Q: Here are a target, a thioesterase superfamily protein, and a starting nanobody, each numbered sequentially along its chain.

Target: MDNGICEAVVKHDKKYDGIYESFHGGLLMTVADSISAFALLTLAGAEAKITTTDMNIRFLAACRTDVRAVARVIKHGRTLAPVAVDLYDMNNVHVAVAQVNYIILKPFNG

Nanobody: DVQLVESGGGLVQPGGSLRLSCAASESISESERIAWYRQGPGEQRELVAVIEGEIITAYADSVKGRFTISRDNAKNMVYLLMSNLRPEDTAVYYCNRFSPEPWGQGTQVTVSS

A model of the two together, with the target as the first chain:
Amino acid sequence: MDNGICEAVVKHDKKYDGIYESFHGGLLMTVADSISAFALLTLAGAEAKITTTDMNIRFLAACRTDVRAVARVIKHGRTLAPVAVDLYDMNNVHVAVAQVNYIILKPFNG
Amino acid sequence: DVQLVESGGGLVQPGGSLRLSCAASESISESERIAWYRQGPGEQRELVAVIEGEIITAYADSVKGRFTISRDNAKNMVYLLMSNLRPEDTAVYYCNRFSPEPWGQGTQVTVSS
């Protein structure tokens, strides 16, 4: 992770699978929220306080492998920062696309 | 408030390994994000590795493939296993929550022949 980009592989843990033995969609949302936060902190600084304001995700295909998530900060605004996330299975099938929006809070100083 | 205390630093030769420990004063939630940071001489503090739950991890590009973050919930511990250490890994290492929190004292890692 560097320069507003974070790429990670997240292990498929079968205990969280959905009814079709695939990577649960809610967990894919959690991955997107986490990986996008990590990407944003590479630009906002290690001590920045950020909070998710909203997100959306579109599930494109079932994921039955580990997932490779790629987050890219779209815009590091003064207060608002949208982050794009793409999720792939281990066969490079695009399984989900997300956008996660953040608010950047002032550094805590009293 | 959960307090986090770093330990396990030391002097090591290039190519060596160390395991850093981050001891929490109380249980860390599965949803909590714990990170390792480092600050080299004259540098700003930088993010090194992050863990959320048991399955979500990410690494700075400079340490990817050499460092492994993990957690042991039974012991309230987060670890950073550092392998194939290089002189540029010399820094004070800190563990902290992923949002602004007071920094601990850190643990010094020195990689020198």

How does this design sit?

A: No experiment lies behind what follows: structures and binding effects alike are computed. The nanobody lies against a target helix, with Val50, Ile56 and Ala58 of CDR2 and Phe98 of CDR3 gathered around the target's Phe38. The binder's Arg33 and Arg45 form salt bridges with the target's Asp33 and Glu47, respectively. Each variant is compared with the baseline, the best design so far, initially this one.

Q: What happens with R33E, V50T and S99N?

A: The variant comes out behind in the prediction. In CDR1, Glu33 trades arginine's salt bridge to the target's Asp33 for a hydrogen bond to its Ser34. The binder's Thr50 still meets the target's Phe38, Asn99 only grazes the surface, and Ile55 and Ile56 lose contacts. The charge reversal may hurt, but it isn't tested alone.

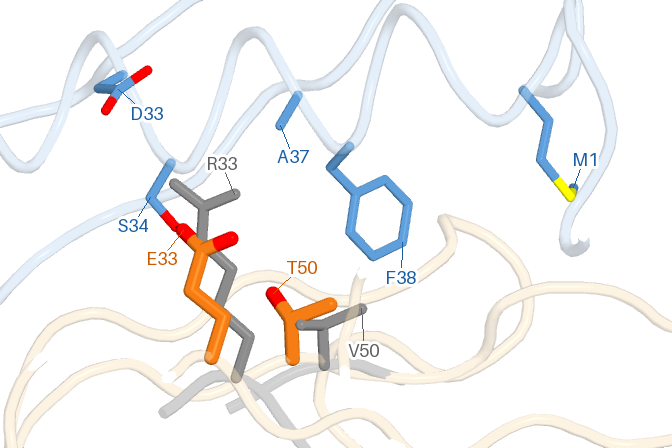
R33E and V50T near the target's Asp33, Ser34 and Phe38, with old side chains gray, new ones orange and target residues blue. These views use one predicted model apiece and draw its polar contacts as dashes; the description keeps to bonds found in a majority of the models.

Q: What about E52V, I56M and P100G?

A: This is a better predicted binder, and all three changes enter the baseline. In CDR2, Val52 replaces a hydrogen bond to the target's Ser34 with nonpolar contact against its Phe38, while Met56 reaches the target's Val10. In CDR3, Gly100 gives up most of proline's contact with the target's Glu47 to Lys49 loop. A more hydrophobic CDR2 plausibly suits this patch, though the credit can't be divided here.

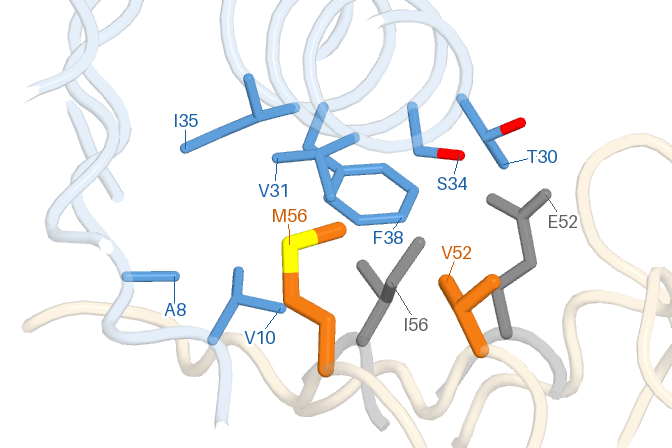
I56M and E52V beside the target's Val10, Ser34 and Phe38.

Q: And R33T with V50Y?

A: The pair comes out behind in the prediction. The binder's Arg33 now rests against the target's Phe38, and threonine does likewise. Tyr50 extends beyond that ring to the target's Met1 and Cys6, but the binder's Val52 loses touch with Phe38. The bulky tyrosine may be crowding a neighbor out.

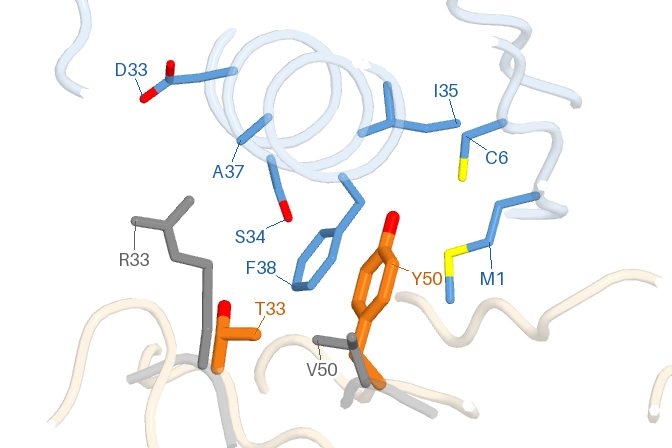
V50Y and R33T with the target's Met1, Cys6 and Phe38.

Q: How do M56Q and Y59R fare?

A: They make a far poorer predicted binder, with no reliable placement on the target. Previously, the binder's Met56 lay against the target's Val10, Ser34 and Phe38, and Tyr59 made a backbone hydrogen bond with the target's Met1. A polar amide may suit methionine's largely greasy site badly, though arginine could also contribute.

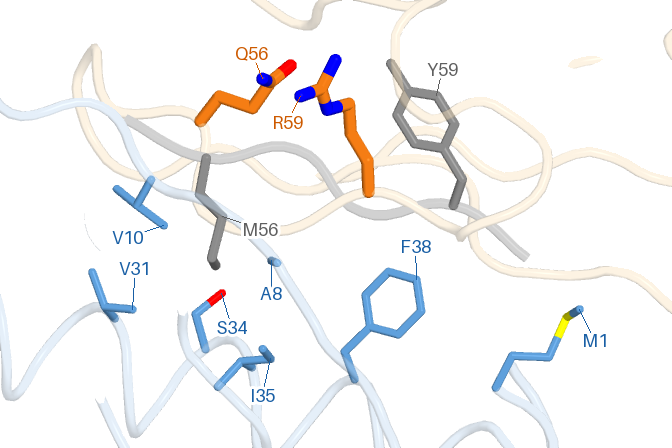
M56Q and Y59R with the target's Met1, Val10 and Phe38.

Q: What do R33Q, M56Y and Y59I do?

A: They come out about level in the prediction, so the baseline stays. Tyr56 lies among the target's Ala8, Val10, Ile35 and Phe38, and hydrogen-bonds to its Ser34 and Ile35 backbone. The binder's Ile59 keeps the backbone bond to the target's Met1, which needs no particular side chain. Contact with the target loosens at Gln33 and Ile55, so gains and losses may cancel.

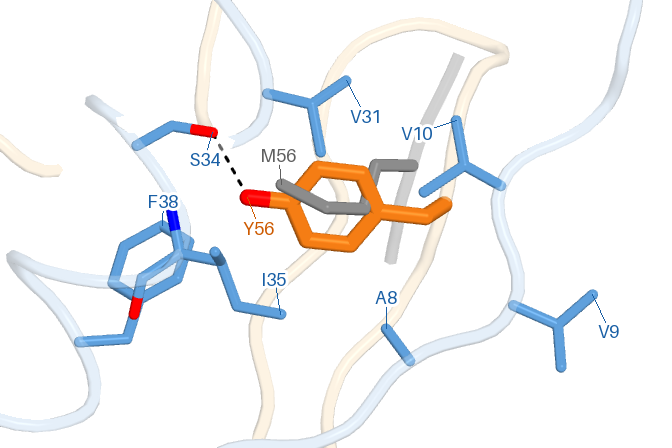
M56Y among the target's Ala8, Val10, Ser34, Ile35 and Phe38.

Q: What about M56N alone?

A: It falls far behind in the prediction, and the model finds no trustworthy binding arrangement. This isolates position 56. Asparagine is short and polar, and probably cannot replace methionine's nonpolar contact with the target's Val10 and Phe38. That fits the glutamine result too, while tyrosine offers a large ring to bury.

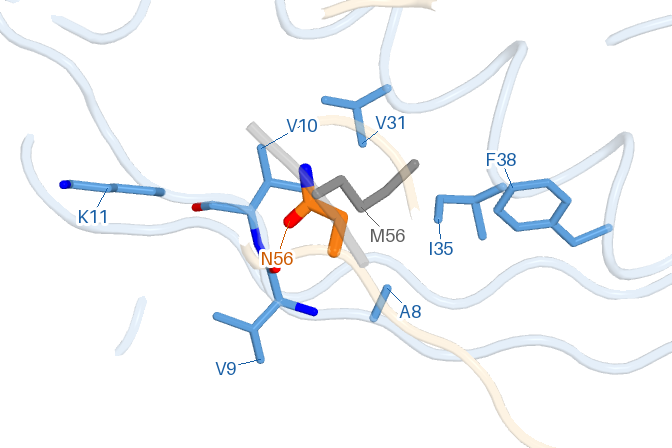
M56N near the target's Val10, Val31, Ile35 and Phe38.

Q: And S99G, in CDR3?

A: The result is a better predicted binder, and Gly99 joins the baseline. Serine and glycine both make a backbone hydrogen bond to the target's Lys49, so the contacts don't explain the gain. Glycine may let the loop adopt a more comfortable shape.

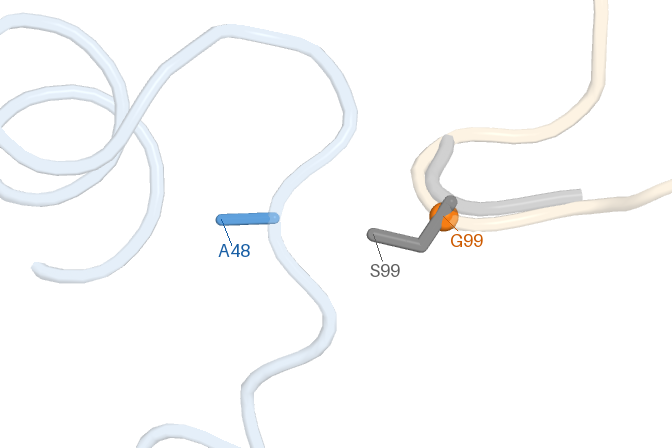
S99G beside the target's Ala48.

Q: What comes of G53L with E54D?

A: This variant comes out ahead in the prediction, and both changes carry forward. Neither CDR2 position had a lasting contact before. Now Leu53 brushes the target's Leu27, and Asp54 forms a salt bridge with its Lys15, despite the like charge of its Asp13 nearby. The binder's Val52 also gains contact with the target's Ser34. The bridge may help, but neither change is isolated.

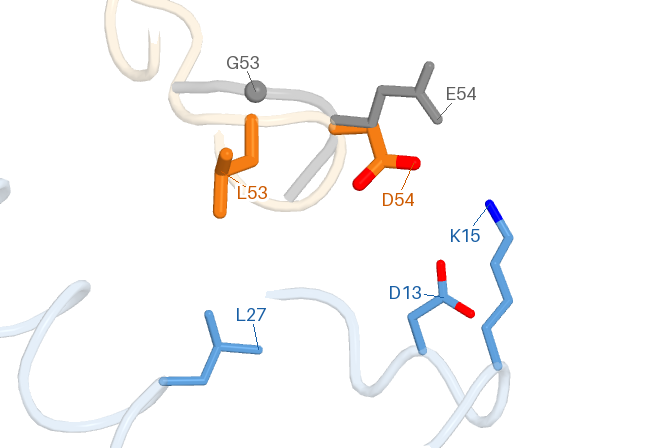
E54D and G53L near the target's Asp13, Lys15 and Leu27.

Q: How does G100P do?

A: Restoring proline gives a poorer predicted binder. Neither residue holds a contact with the target here, so the interface offers no explanation. Proline restricts the backbone, and this CDR3 may prefer glycine's freedom.

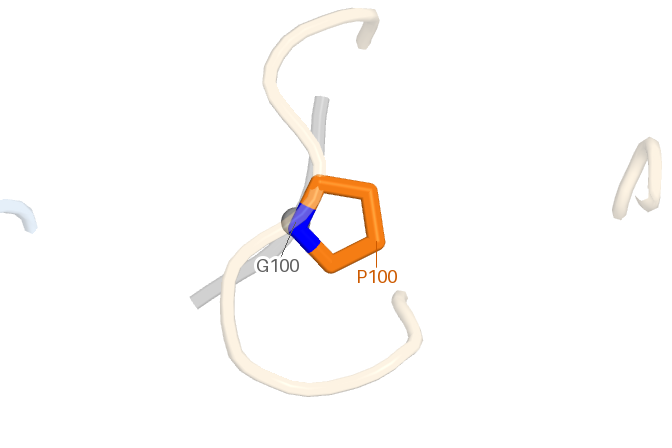
G100P, with no target residue close enough to draw.

Q: What about S29A and E32I, in CDR1?

A: Predicted binding is about the same, and neither is kept. The binder's position 29 stays clear of the target, while position 32 skims the target's Thr30 before and after. The binder's Arg33 gains a hydrogen bond to the target's Ser34, without evident benefit.

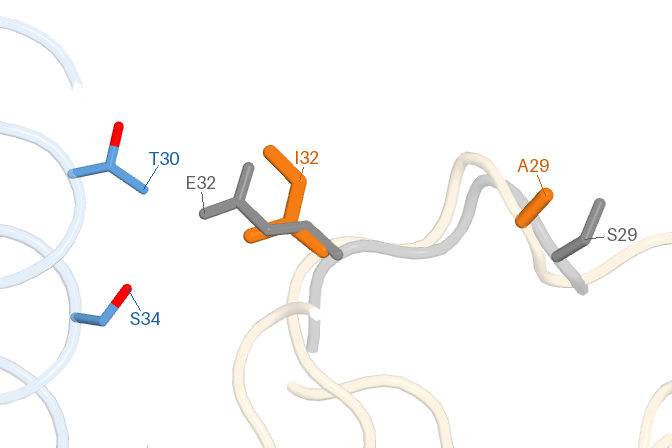
E32I and S29A with the target's Thr30 and Ser34.

Q: And A58I together with G100P?

A: They come out behind in the prediction. In CDR2, Ala58 touched the target's Phe38, and isoleucine also reaches its Met1, Cys6 and Ile35. However, the binder's Val52 loses the target's Phe38, and Phe98 loses the target's Ala37 and Leu41. Pro100 again makes no lasting contact and was unfavorable alone, so isoleucine's share is unclear.

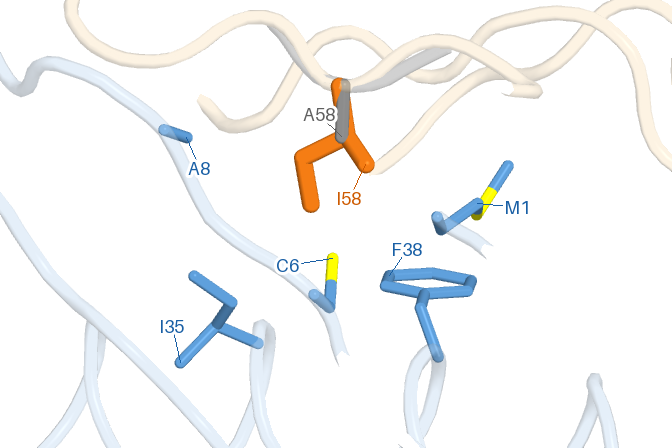
A58I among the target's Met1, Cys6, Ile35 and Phe38.

Q: What do E32I and I55V bring?

A: The variant is neither ahead nor behind in the prediction. The binder's Ile32 stays marginal. Val55 preserves isoleucine's contacts with the target's Val10 and Leu27 and the backbone hydrogen bond to its Lys11, and also meets its Tyr16. Either branched hydrophobic residue seems to serve, and Ile55 stays.

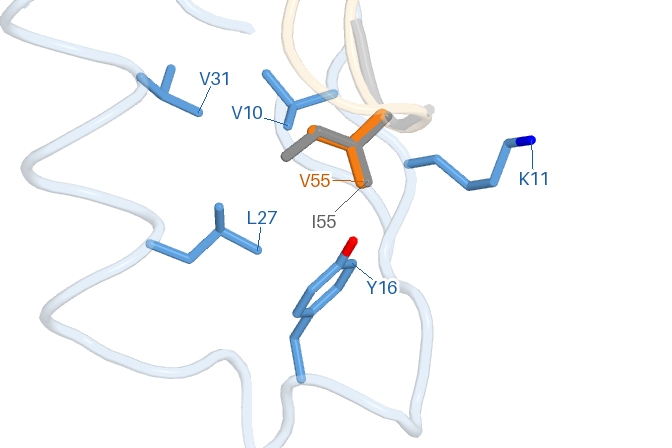
I55V near the target's Val10, Lys11, Tyr16 and Leu27.

Q: What about I34L?

A: Predicted binding is essentially unchanged, as is the baseline. This CDR1 position has no sustained target contact with either side chain, so a swap between similar residues probably goes unnoticed at the interface.

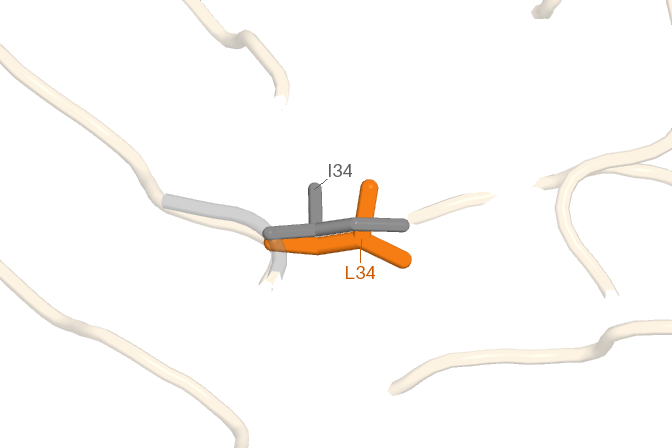
I34L, with no target residue within drawing range.

Q: How does E32I combine with A58I?

A: The combination is a poorer predicted binder. The binder's Ile32 only skims the target, while Ile58 again spreads to the target's Met1, Cys6 and Ile35. The binder's Val52 loses the target's Phe38, and Asp61 loses its backbone hydrogen bond to the target's Met1. Since E32I appeared in two level variants, suspicion falls on Ile58.

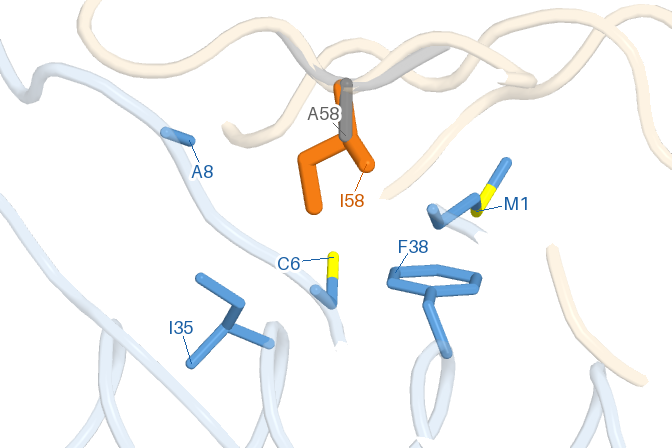
A58I with the target's Met1, Cys6, Ala8, Ile35 and Phe38.

Q: And A58I by itself?

A: It comes out far behind in the prediction. Isoleucine touches more of the target than alanine, and the binder's Leu47 gains contact with the target's Phe38. Yet the binder's Val52 parts from that ring, and Asp61 no longer nestles against the target's Met1. The extra bulk probably shifts how the two surfaces meet, so added contacts need not mean a better fit.

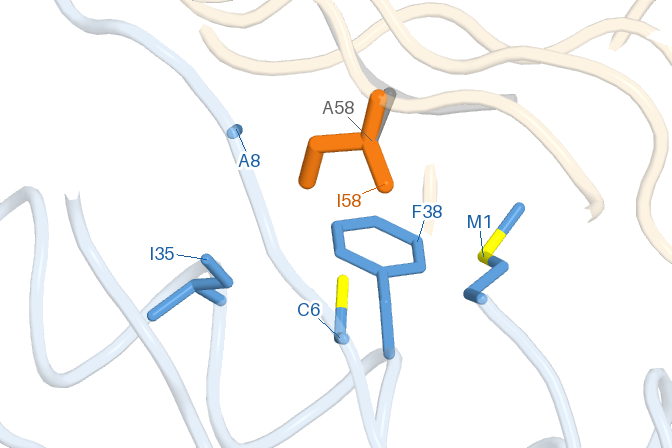
A58I beside the target's Met1, Ile35 and Phe38.

Q: What happens with V52T and F98L?

A: The result is a much poorer predicted binder. Thr52 only grazes the target's Ser34 and Phe38, where valine sat snugly. The binder's Leu98 keeps the target's Phe38 and Leu41 but loses its Ala37. A hydroxyl in place of a methyl and the loss of an aromatic ring could each weaken this nonpolar cluster.

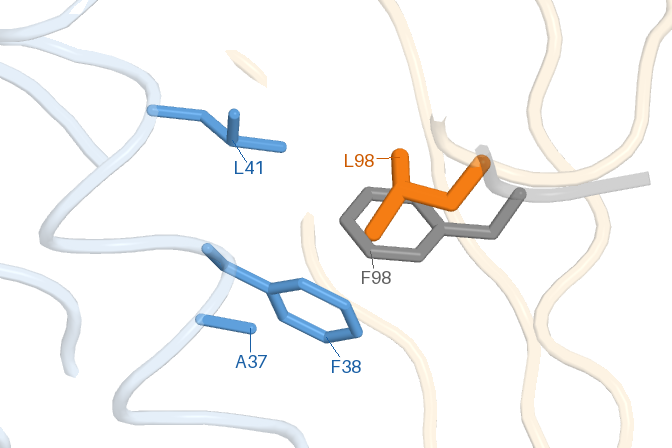
F98L against the target's Ala37, Phe38 and Leu41.

Q: What about V52L, M56F and F98I?

A: This set lands behind the baseline in the prediction. The binder's Leu52 shifts from the target's Ser34 and Phe38 to its Val31, while Phe56 gives up Val31 and gains Phe38. The binder's Ile98 loses the target's Ala37 and Leu41, and Ala58 loses the target's Phe38. All three replacements are hydrophobic, suggesting that shape matters too, though none can be singled out.

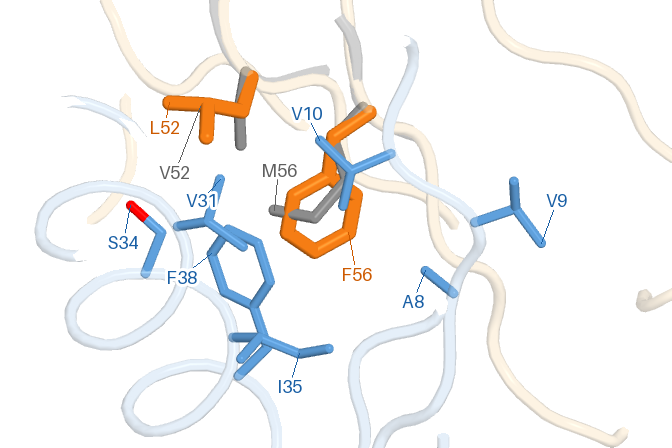
M56F and V52L near the target's Val10, Val31, Ser34 and Phe38.

Q: And S29A with A58I?

A: The pair makes a poorer predicted binder. The binder's Ala29, like serine, stays off the target. Ile58 repeats its wider reach, and the binder's Val52 and Asp61 again lose contacts with the target's Phe38 and Met1, respectively. This fits crowding at position 58.

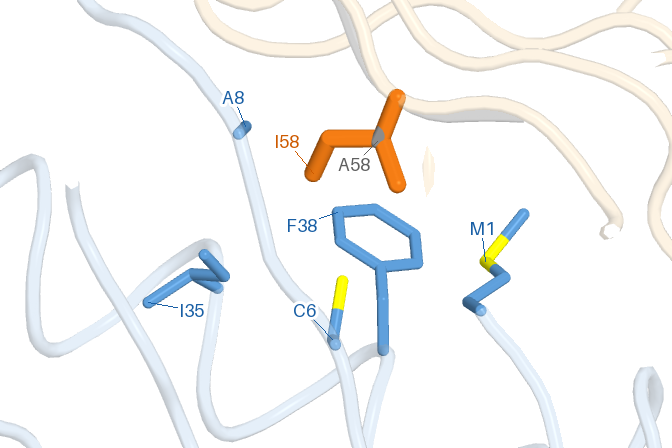
A58I near the target's Met1, Cys6 and Phe38.

Q: How does L53M fare?

A: It comes out about even in the prediction and isn't kept. Methionine settles against the target's Tyr16 and Leu27, whereas leucine only brushed Leu27. Meanwhile the binder's Arg33 loses the target's Phe38, which may offset the gain.

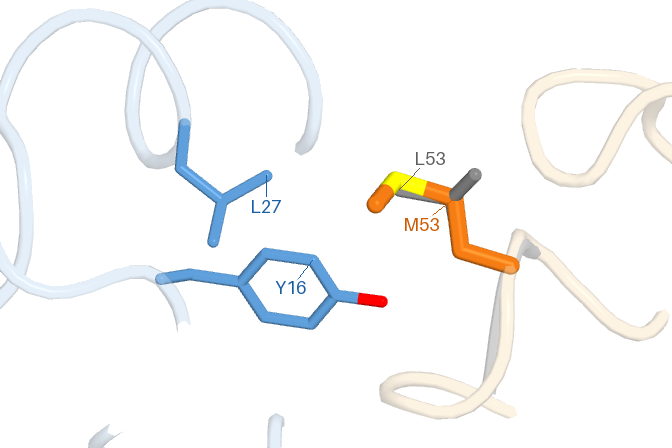
L53M beside the target's Tyr16 and Leu27.

Q: Which design is best overall?

A: The one carrying E52V, G53L, E54D, I56M, S99G and P100G. It is a far better predicted binder than the start, with a confidently modelled interface.

Its sequence: DVQLVESGGGLVQPGGSLRLSCAASESISESERIAWYRQGPGEQRELVAVIVLDIMTAYADSVKGRFTISRDNAKNMVYLLMSNLRPEDTAVYYCNRFGGEPWGQGTQVTVSS

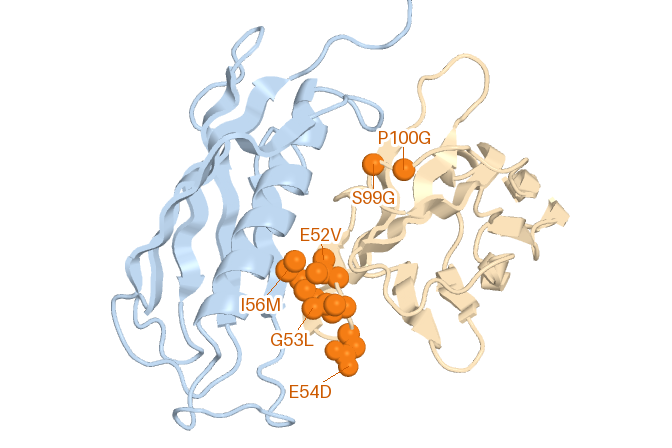
The whole final complex, with the target pale blue, the binder pale orange and side chains that differ from the start as orange spheres.

Q: What does this target want from a binder?

A: The predictions favor a closely fitted nonpolar surface around the target's Phe38, supplied by the binder's Val50, Val52, small Ala58 and aromatic Phe98. Binder position 56 wants a sizable side chain with nonpolar surface for the patch formed by the target's Ala8, Val10, Val31 and Ile35. Methionine serves, and tyrosine appears tolerated. Isoleucine or valine suits neighboring position 55, and glycine is favored at 99 and 100.

Around that core, the binder's Asp54, Arg45 and Glu101 pair with the target's Lys15, Glu47 and Lys49, respectively, though none is tested alone. Backbone hydrogen bonds link the binder's Ile55 to the target's Lys11, and its Tyr59 and Asp61 to the target's Met1.

The predictions argue against asparagine, and probably glutamine, at binder position 56, isoleucine at 58 and proline at 100. More tentatively, they discourage bulk at 50 and replacing Val52 or Phe98. Above all, they favor preserving the fit around the target's Phe38 over adding contacts at its expense.